Designing a minibinder against Streptomyces thioredoxin

The target, a Streptomyces thioredoxin: MSLIAFLSPNCAPCRTKLPELVAYATAEPGGPDRMLAVVVGEPEECERFVRELSPVARVVVEPKGGPVCAALRVDAFPATLRVHADRDRTVVIGHVVDLAREASRR

The starting design, a 91-residue minibinder: GKVRVYRSEVVAKTENLTVIALRNVEDGSVLALIVELEDDGEFEVYLSPLDAETWSKIKTIREENKEIEVELPEDLLESLRKAAREYLRSQ

Predicted complex (target, then binder):
Amino acid sequence: MSLIAFLSPNCAPCRTKLPELVAYATAEPGGPDRMLAVVVGEPEECERFVRELSPVARVVVEPKGGPVCAALRVDAFPATLRVHADRDRTVVIGHVVDLAREASRR
Amino acid sequence: GKVRVYRSEVVAKTENLTVIALRNVEDGSVLALIVELEDDGEFEVYLSPLDAETWSKIKTIREENKEIEVELPEDLLESLRKAAREYLRSQ
């Protein structure tokens, strides 16, 4: 796991971000286990996001204020957290601002 | 094939540590997501399969305490961290 993404279907910027995340995840050499996508909302509202992300990522569906958002202190959407393994630690090292630039670094 | 969709549930929480069960909606298999806030303000995150024995122990502790958020015994936390590190090395 190298990226954790947070999206809400009720958020216009998230709807724009979704195809960019799908493209990023599709091109990931390590496959769908490299991304955890957290989709926040009621189950019916999340159907499109789940359908598009589940072929290319692990997808968590949770309500607003749910466990993963609360634990990682995420209260604004969209958010993308870069995760890095360093020796025996796996650490959140910051936000990804530009997915295309992040793809080039790989 | 297998659907990669999960529901999340907090199974243990302390001031700096949250253990979240991610349950697969299709087959009920569980991943453990462990989120730990370090003294320097960084988050450590681990994601690994949760075996049936460890899951059973966690469920027993929750039932005995009759609370959603419980402190897990240190040996159980160490087992979860060890499993997560072994899984990470197998990637």
């Amino acid at each position: 796991m190298s990226l954790i993404a947070f999206l809400s279907p009720n958020c216009a910027p998230c709807r724009t971000k979704l195809p960019e995340l799908v493209a990023y995840a599709t091109a990931e050499p390590g496959g769908p286990d490299r991304m955890l996508a957290v989709v926040v909302g009621e189950p019916e509202e999340c159907e499109r996001f789940v359908r598009e992300l589940s072929p290319v990522a692990r997808v968590v569906v949770e309500p607003k204020g749910g466990p993963v958002c609360a634990a990682l202190r995420v209260d604004a959407f969209p958010a993308t957290l870069r995760v890095h393994a360093d020796r025996d630690r796996t650490v959140v090292i910051g936000h990804v601002v530009d997915l295309a630039r992040e793809a080039s670094r790989r | 094939g297998k659907v990669r969709v999960y529901r999340s549930e907090v199974v243990a929480k302390t001031e700096n540590l949250t253990v979240i069960a991610l349950r697969n909606v299709e087959d009920g298999s569980v991943l453990a997501l462990i989120v730990e806030l370090e003294d320097d303000g960084e988050f450590e995150v681990y994601l690994s399969p949760l075996d049936a024995e460890t899951w059973s122990k966690i469920k027993t502790i929750r039932e005995e305490n009759k609370e959603i958020e419980v402190e897990l015994p240190e040996d159980l936390l160490e087992s979860l961290r060890k499993a997560a590190r072994e899984y990470l090395r197998s990637q």

The site had two exposed strand edges. The binder's first strand made backbone hydrogen bonds to target V59 and V61, and its fourth did so to target T90 and V92. Side chains from the binder's middle strands covered target V60, P67, V68, A71 and L72, a nonpolar patch bordered by the target's R58, E62, R73 and R89.

Nothing was measured in a laboratory, so every structure and outcome here was computed. Each step applied three swaps to the current lead, initially the starting design.

The first step, I20R, E44V and Y46W, was predicted to be very harmful to binding. No reliable bound structure emerged. I20 had rested on target P67 and V68, and E44 had formed a salt bridge with target R89, while Y46 only grazed the target. Burying an arginine in the nonpolar patch was one plausible cost, and losing the bridge another.

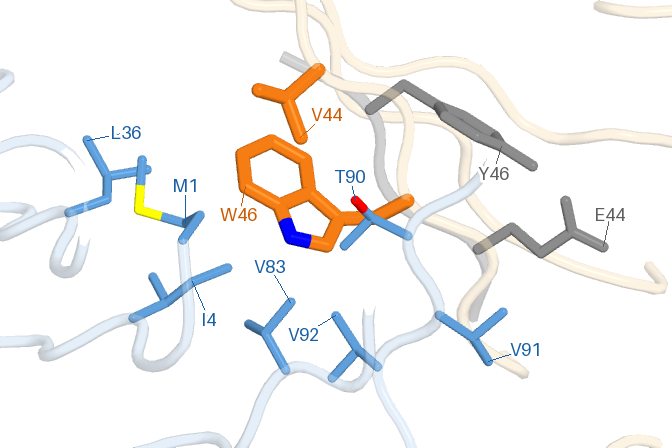
Y46W and E44V near target T90, V91 and V92, with old side chains gray, new ones orange and target residues blue. These views use one predicted model apiece and draw its polar contacts as dashes; the text goes by what most predictions agree on, which may be fewer bonds.

With L22K, L31I and L47F, modelled binding strength was far below the current lead's. The complex could not be placed with confidence. The three leucines had touched target V60, R58 and M1, respectively. L22K was the likeliest culprit, since a charge sheds water at a price that a valine neighbor cannot repay.

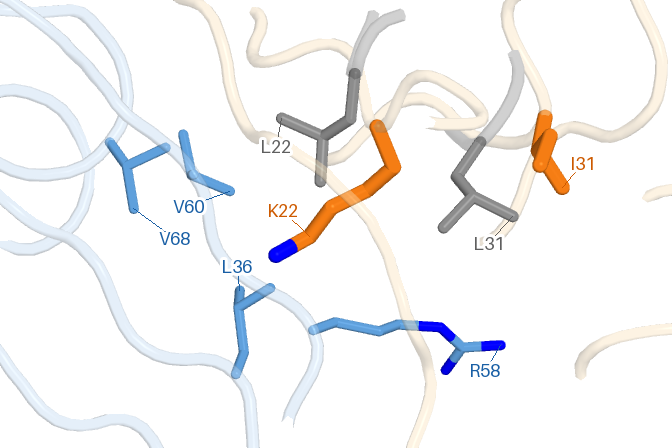
L22K and L31I, overlaid on the earlier pose, near target R58, V60 and V68.

I20V, F43Y and V45A left a predicted binder about as good as the current lead. V20 kept target P67 but lost V68. Y43 gave up target L72 and hydrogen-bonded to R73, while A45 retained only its backbone bond to target T90. Some trimming of nonpolar contact seemed tolerable with the strand pairing intact.

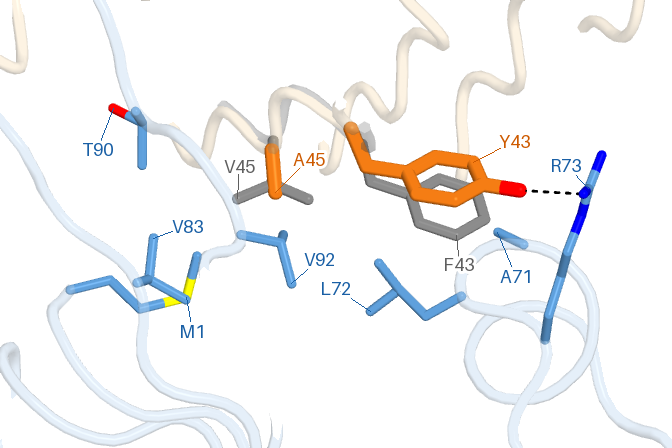
F43Y and V45A near target L72, R73, T90 and V92.

For Y6D, L22K and Q91F, predicted affinity fell sharply. There was no dependable pose to inspect. Y6 had lain against target R58 while its backbone paired with V59 and V61, whereas Q91 had hardly reached the target. Aspartate suits strands poorly and may have compounded the effect of a charge at binder position 22.

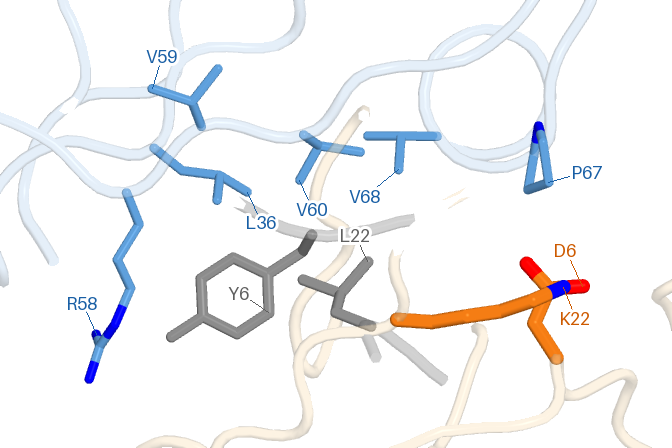
Y6D and L22K, overlaid on the earlier pose, near target R58, V59 and V60.

The variant with V3R, E38M and E64Q was expected to associate about as readily as the current lead. R3 only brushed target V50 and S54, M38 lost the glutamate's faint contact with target R89, and binder position 64 stayed clear. These positions probably contributed little in this setting.

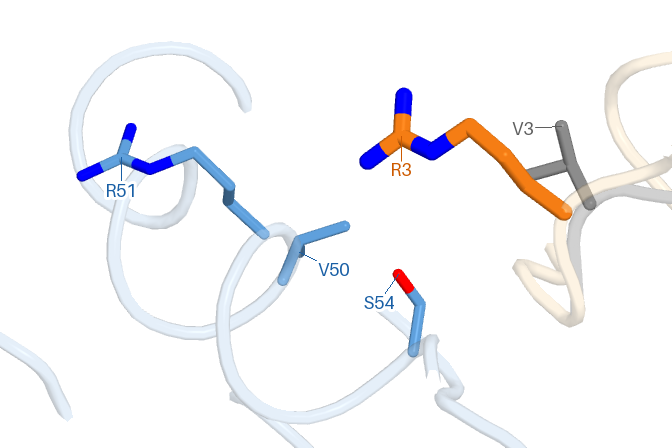
V3R near target V50, R51 and S54.

Together, Y6E, Y87W and Q91G did great harm to predicted binding. E6 preserved the backbone pairing and gained a salt bridge to target R58, but W87 lost the tyrosine's hydrogen bond to that arginine, and G91 touched nothing. Binder R4 also left target A57 and came close to the like-charged R58. A new salt bridge evidently did not guarantee a better interface.

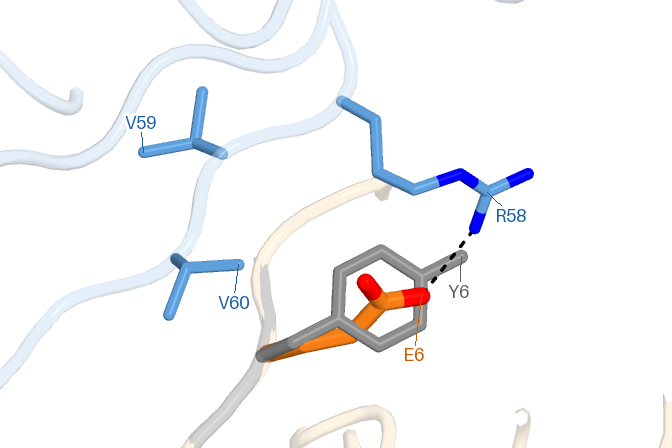
Y6E near target R58, V59 and V60.

Computed binding strength with R4V, R7W and V45H was much lower than the current lead's. V4 kept its backbone bond to target V59 but lost the arginine's contacts with P32 and A57. W7 added target P43, and H45 traded target V92 for T90. The shorter reach at binder position 4 may have mattered, as may a bulky polar ring at 45.

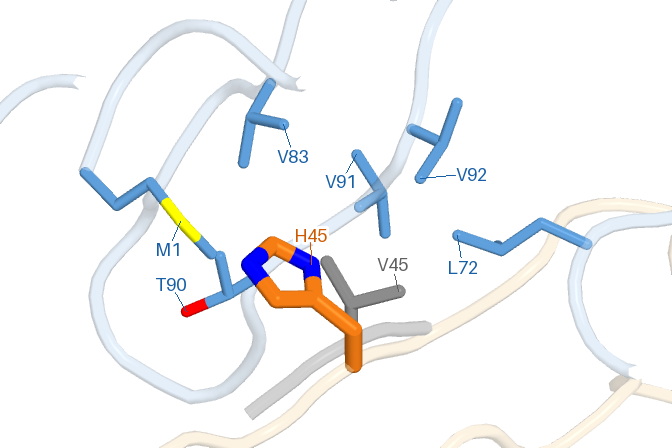
V45H near target M1, V83, T90 and V92.

R4I, E42D and L47Q made the design a weaker binder in the model. I4 lost target P32, A57 and the backbone bond to V59. The shorter D42 lost the salt bridge to target R89, although Q47 still met target M1. Binder Y87 also released target R58. Again, a branched nonpolar residue seemed a poor substitute for R4.

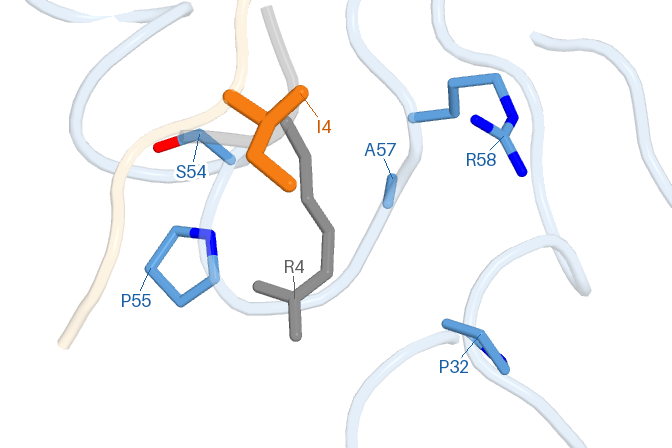
R4I near target P32, S54 and A57.

With E42R, A52P and K59Q, predicted affinity rose. R42 stayed against target V91 without the salt bridge to R89, and binder R7 picked up target P43. Binder positions 52 and 59, both in a helix, had no steady target contact before or after. The contacts did not explain the gain, and all three swaps were carried forward as the current lead.

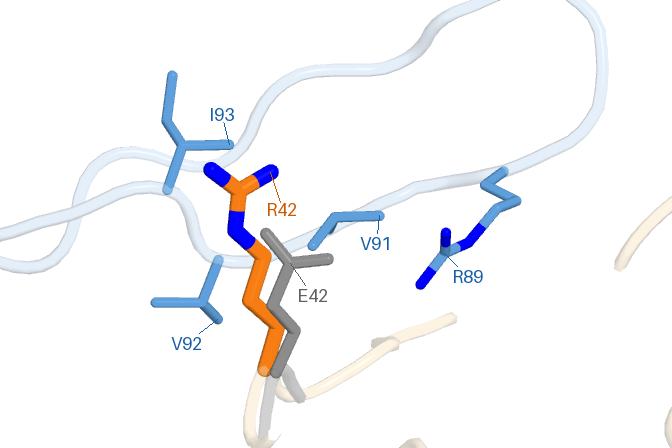
E42R near target R89, V91 and I93.

The R4Y, S8K and E44I variant was predicted to associate far less readily than the current lead. Its placement was uncertain. R4 had touched target P32 and A57 and bonded to the S54 backbone, S8 had hydrogen-bonded to target E62 beside P67, and E44 had leaned on target R89. Lysine might complement E62, but may have been too long for the serine's space.

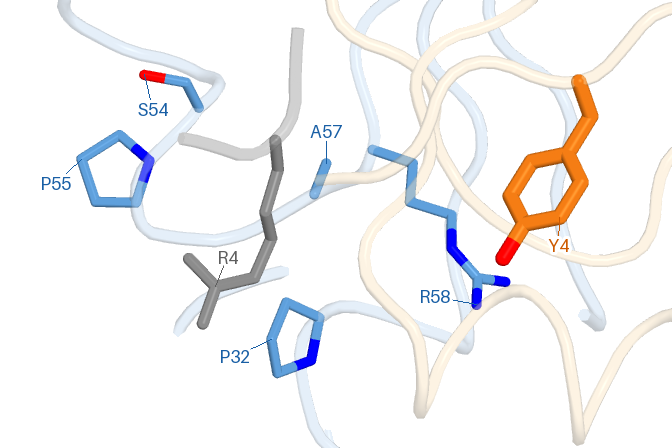
R4Y, overlaid on the earlier pose, near target P32, S54 and A57.

For modelled binding, E38M, R42T and V45L were inconsequential. M38 found no steady partner, and T42 only skimmed target V91. L45 lost target M1 and V83 but lay against T90 and V92 with its backbone bond intact. The fourth strand again appeared forgiving about side chains.

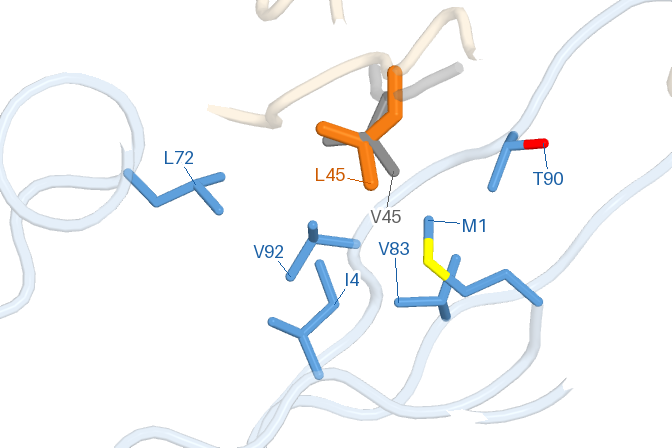
V45L near target M1, T90 and V92.

With L33K, V35A and V45T, predicted binding strength dropped far below the current lead's. No trustworthy complex resulted. L33 had covered target V68, V35 had covered target A71 and L72, and V45 had met target M1, V83 and V92. Adding a charge while removing nonpolar bulk probably spoiled the central patch.

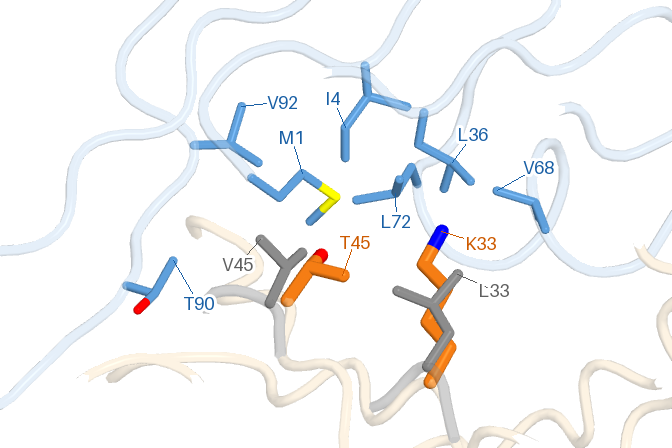
V45T and L33K, overlaid on the earlier pose, near target V68, L72 and V92.

S8G, L22E and E44G left a much weaker predicted binder. The model settled on no firm pose. These swaps removed the side chains that had met target E62, V60 and R89, and glycines tend to destabilize strands. Both signs of charge at binder position 22 had now accompanied a lost pose, suggesting a need for a nonpolar residue.

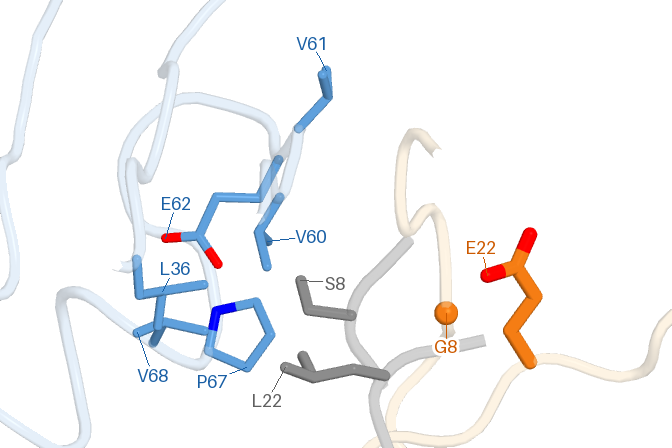
S8G and L22E near target V60, E62 and P67.

Predicted affinity went up with E38M, K66P and V70D. This time M38 settled against target V91, and binder L88 gained target R89. The loop residues P66 and D70 made no steady target contact. Methionine suits a valine partner, but E38M had twice appeared without a gain, so it could not take sole credit. All three swaps joined the current lead.

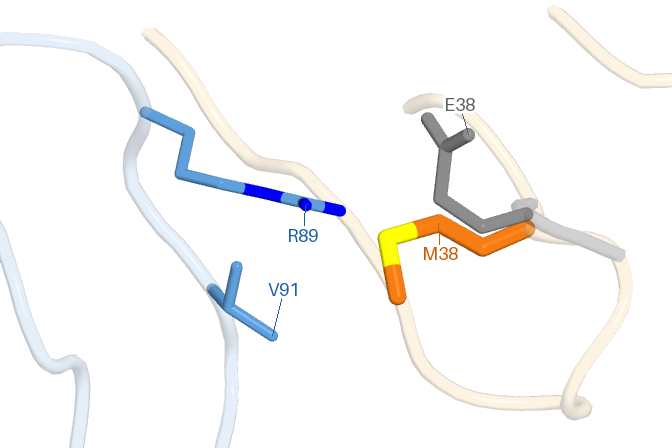
E38M near target R89 and V91.

The variant with Y6E, L37Y and Y46D was expected to associate less readily than the current lead. E6 kept its backbone bonds but left target R58, and D46 lost target R89. Binder R4 and V5 also lost contacts with target P32, A57 and V50. Y37 gained target A71 and R73, apparently too little to offset the looser first strand.

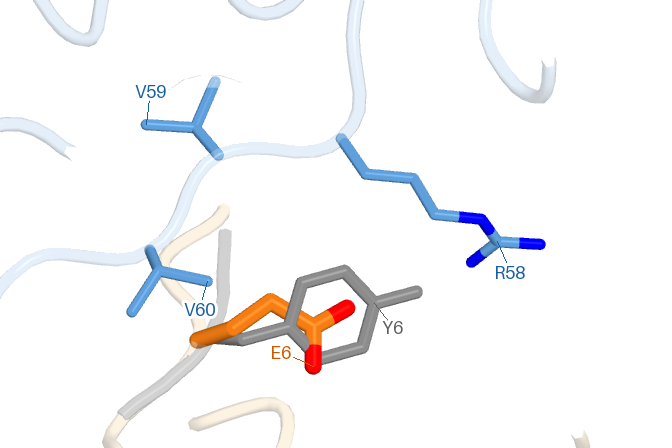
Y6E near target R58, V59 and V60.

F43H, V45T and Y46N made no real difference to predicted binding. H43 and T45 both touched target L72 and kept their backbone bonds, though they shed other contacts. N46 exchanged target R89 for a hydrogen bond to the T90 backbone, and binder E44 lost its salt bridge. The tolerance of T45 here pointed toward L33K or V35A as the cause of their earlier joint loss.

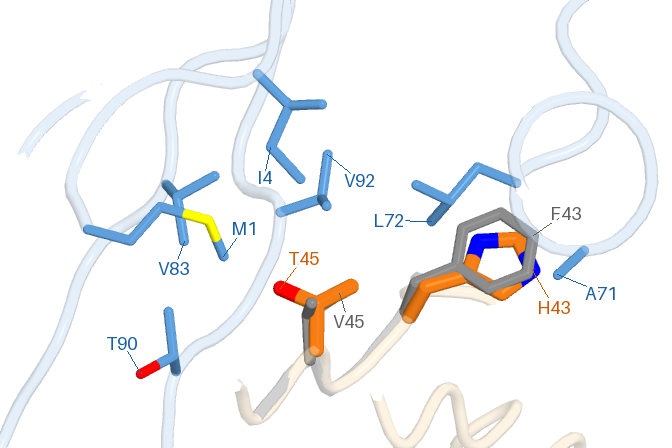
F43H and V45T near target L72, T90 and V92.

Modelled binding strength with V10I, E44Q and L88I was level with the current lead's. I10 still rested on target P67, Q44 lay against target R89 without a salt bridge, and I88 withdrew from that arginine. The charge at binder position 44 therefore seemed dispensable.

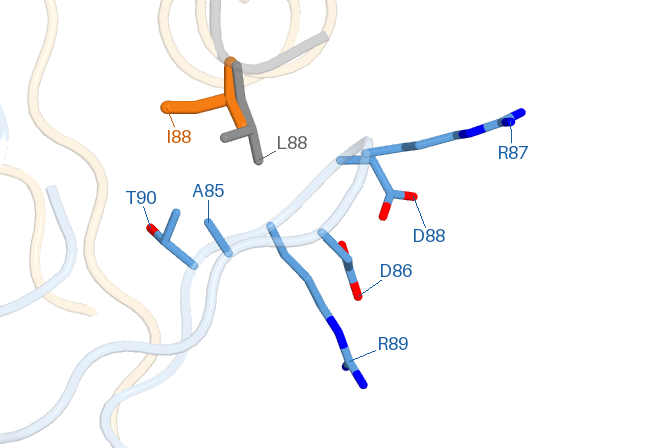
L88I near target D86, R87 and R89.

V5Q, L33Y and F43E left the design a far weaker binder in the prediction. The pose shifted. Q5 added target V61 to V50, but Y33 lost target V68, and binder T18 and V35 came off target A71. E43 formed a salt bridge with target R73 while losing L72 and the backbone bond to V92. The ion pair apparently could not replace nonpolar cover and strand pairing.

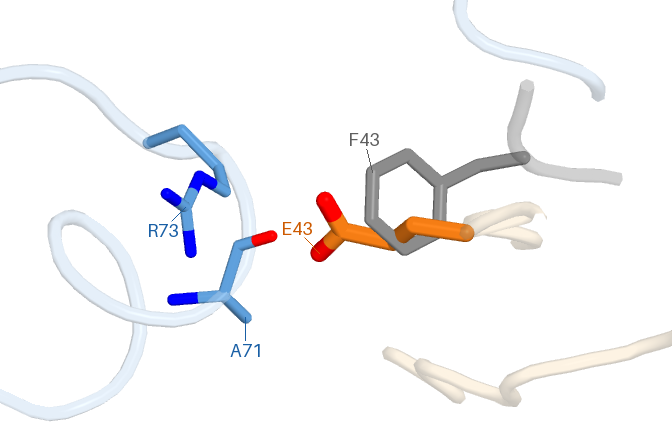
F43E near target A71 and R73, with the old binder overlaid on the new pose.

For V11I, R42E and P66K, predicted affinity stayed about the same. E42 touched target V91 as the arginine had, binder positions 11 and 66 remained clear of the target, and binder M38 lost V91. Two adopted swaps had been reversed without evident cost, suggesting that neither was essential to the earlier gains.

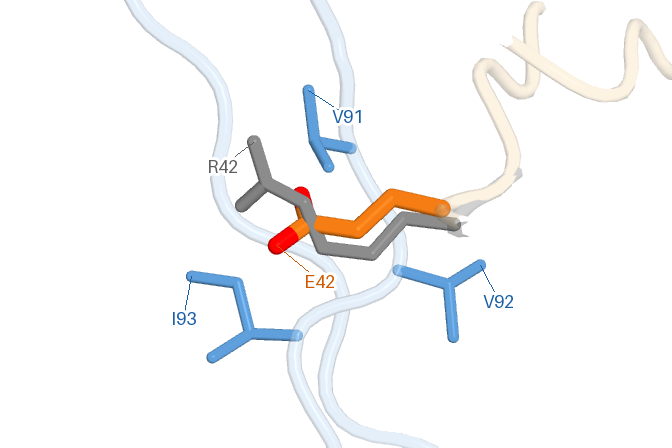
R42E near target V91, V92 and I93.

The best design overall carried E42R, A52P and K59Q, followed by E38M, K66P and V70D. It was predicted to bind far better than the start, with a confidently modelled interface, although four of its six swaps had no steady target contact.

Its sequence: GKVRVYRSEVVAKTENLTVIALRNVEDGSVLALIVELMDDGRFEVYLSPLDPETWSKIQTIREENPEIEDELPEDLLESLRKAAREYLRSQ

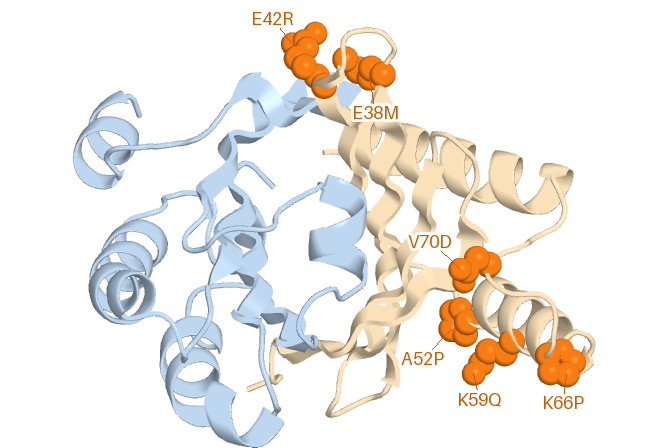
The final complex, with the target pale blue, the binder pale orange and side chains that differ from the start as orange spheres.

Because swaps came in groups, the lessons for single positions were inferences. The predictions favored backbone pairing on both sides, from binder R4 and Y6 to target V59 and V61, and from binder F43 and V45 to target V92 and T90. Between these edges they favored aliphatic side chains at binder positions 20, 22, 33 and 35, covering target V60, P67, V68, A71 and L72. On the first strand they favored the long R4, the aromatic Y6 and the small, polar S8, since every variant replacing one of these fared worse.

The fourth strand allowed more freedom, accepting any of several rings at binder position 43, small or medium uncharged residues at 45, and either charge at 42. The predictions argued against charges in the nonpolar center, glycines in the pairing strands, and giving up an aromatic side chain for a salt bridge to target R58 or R73.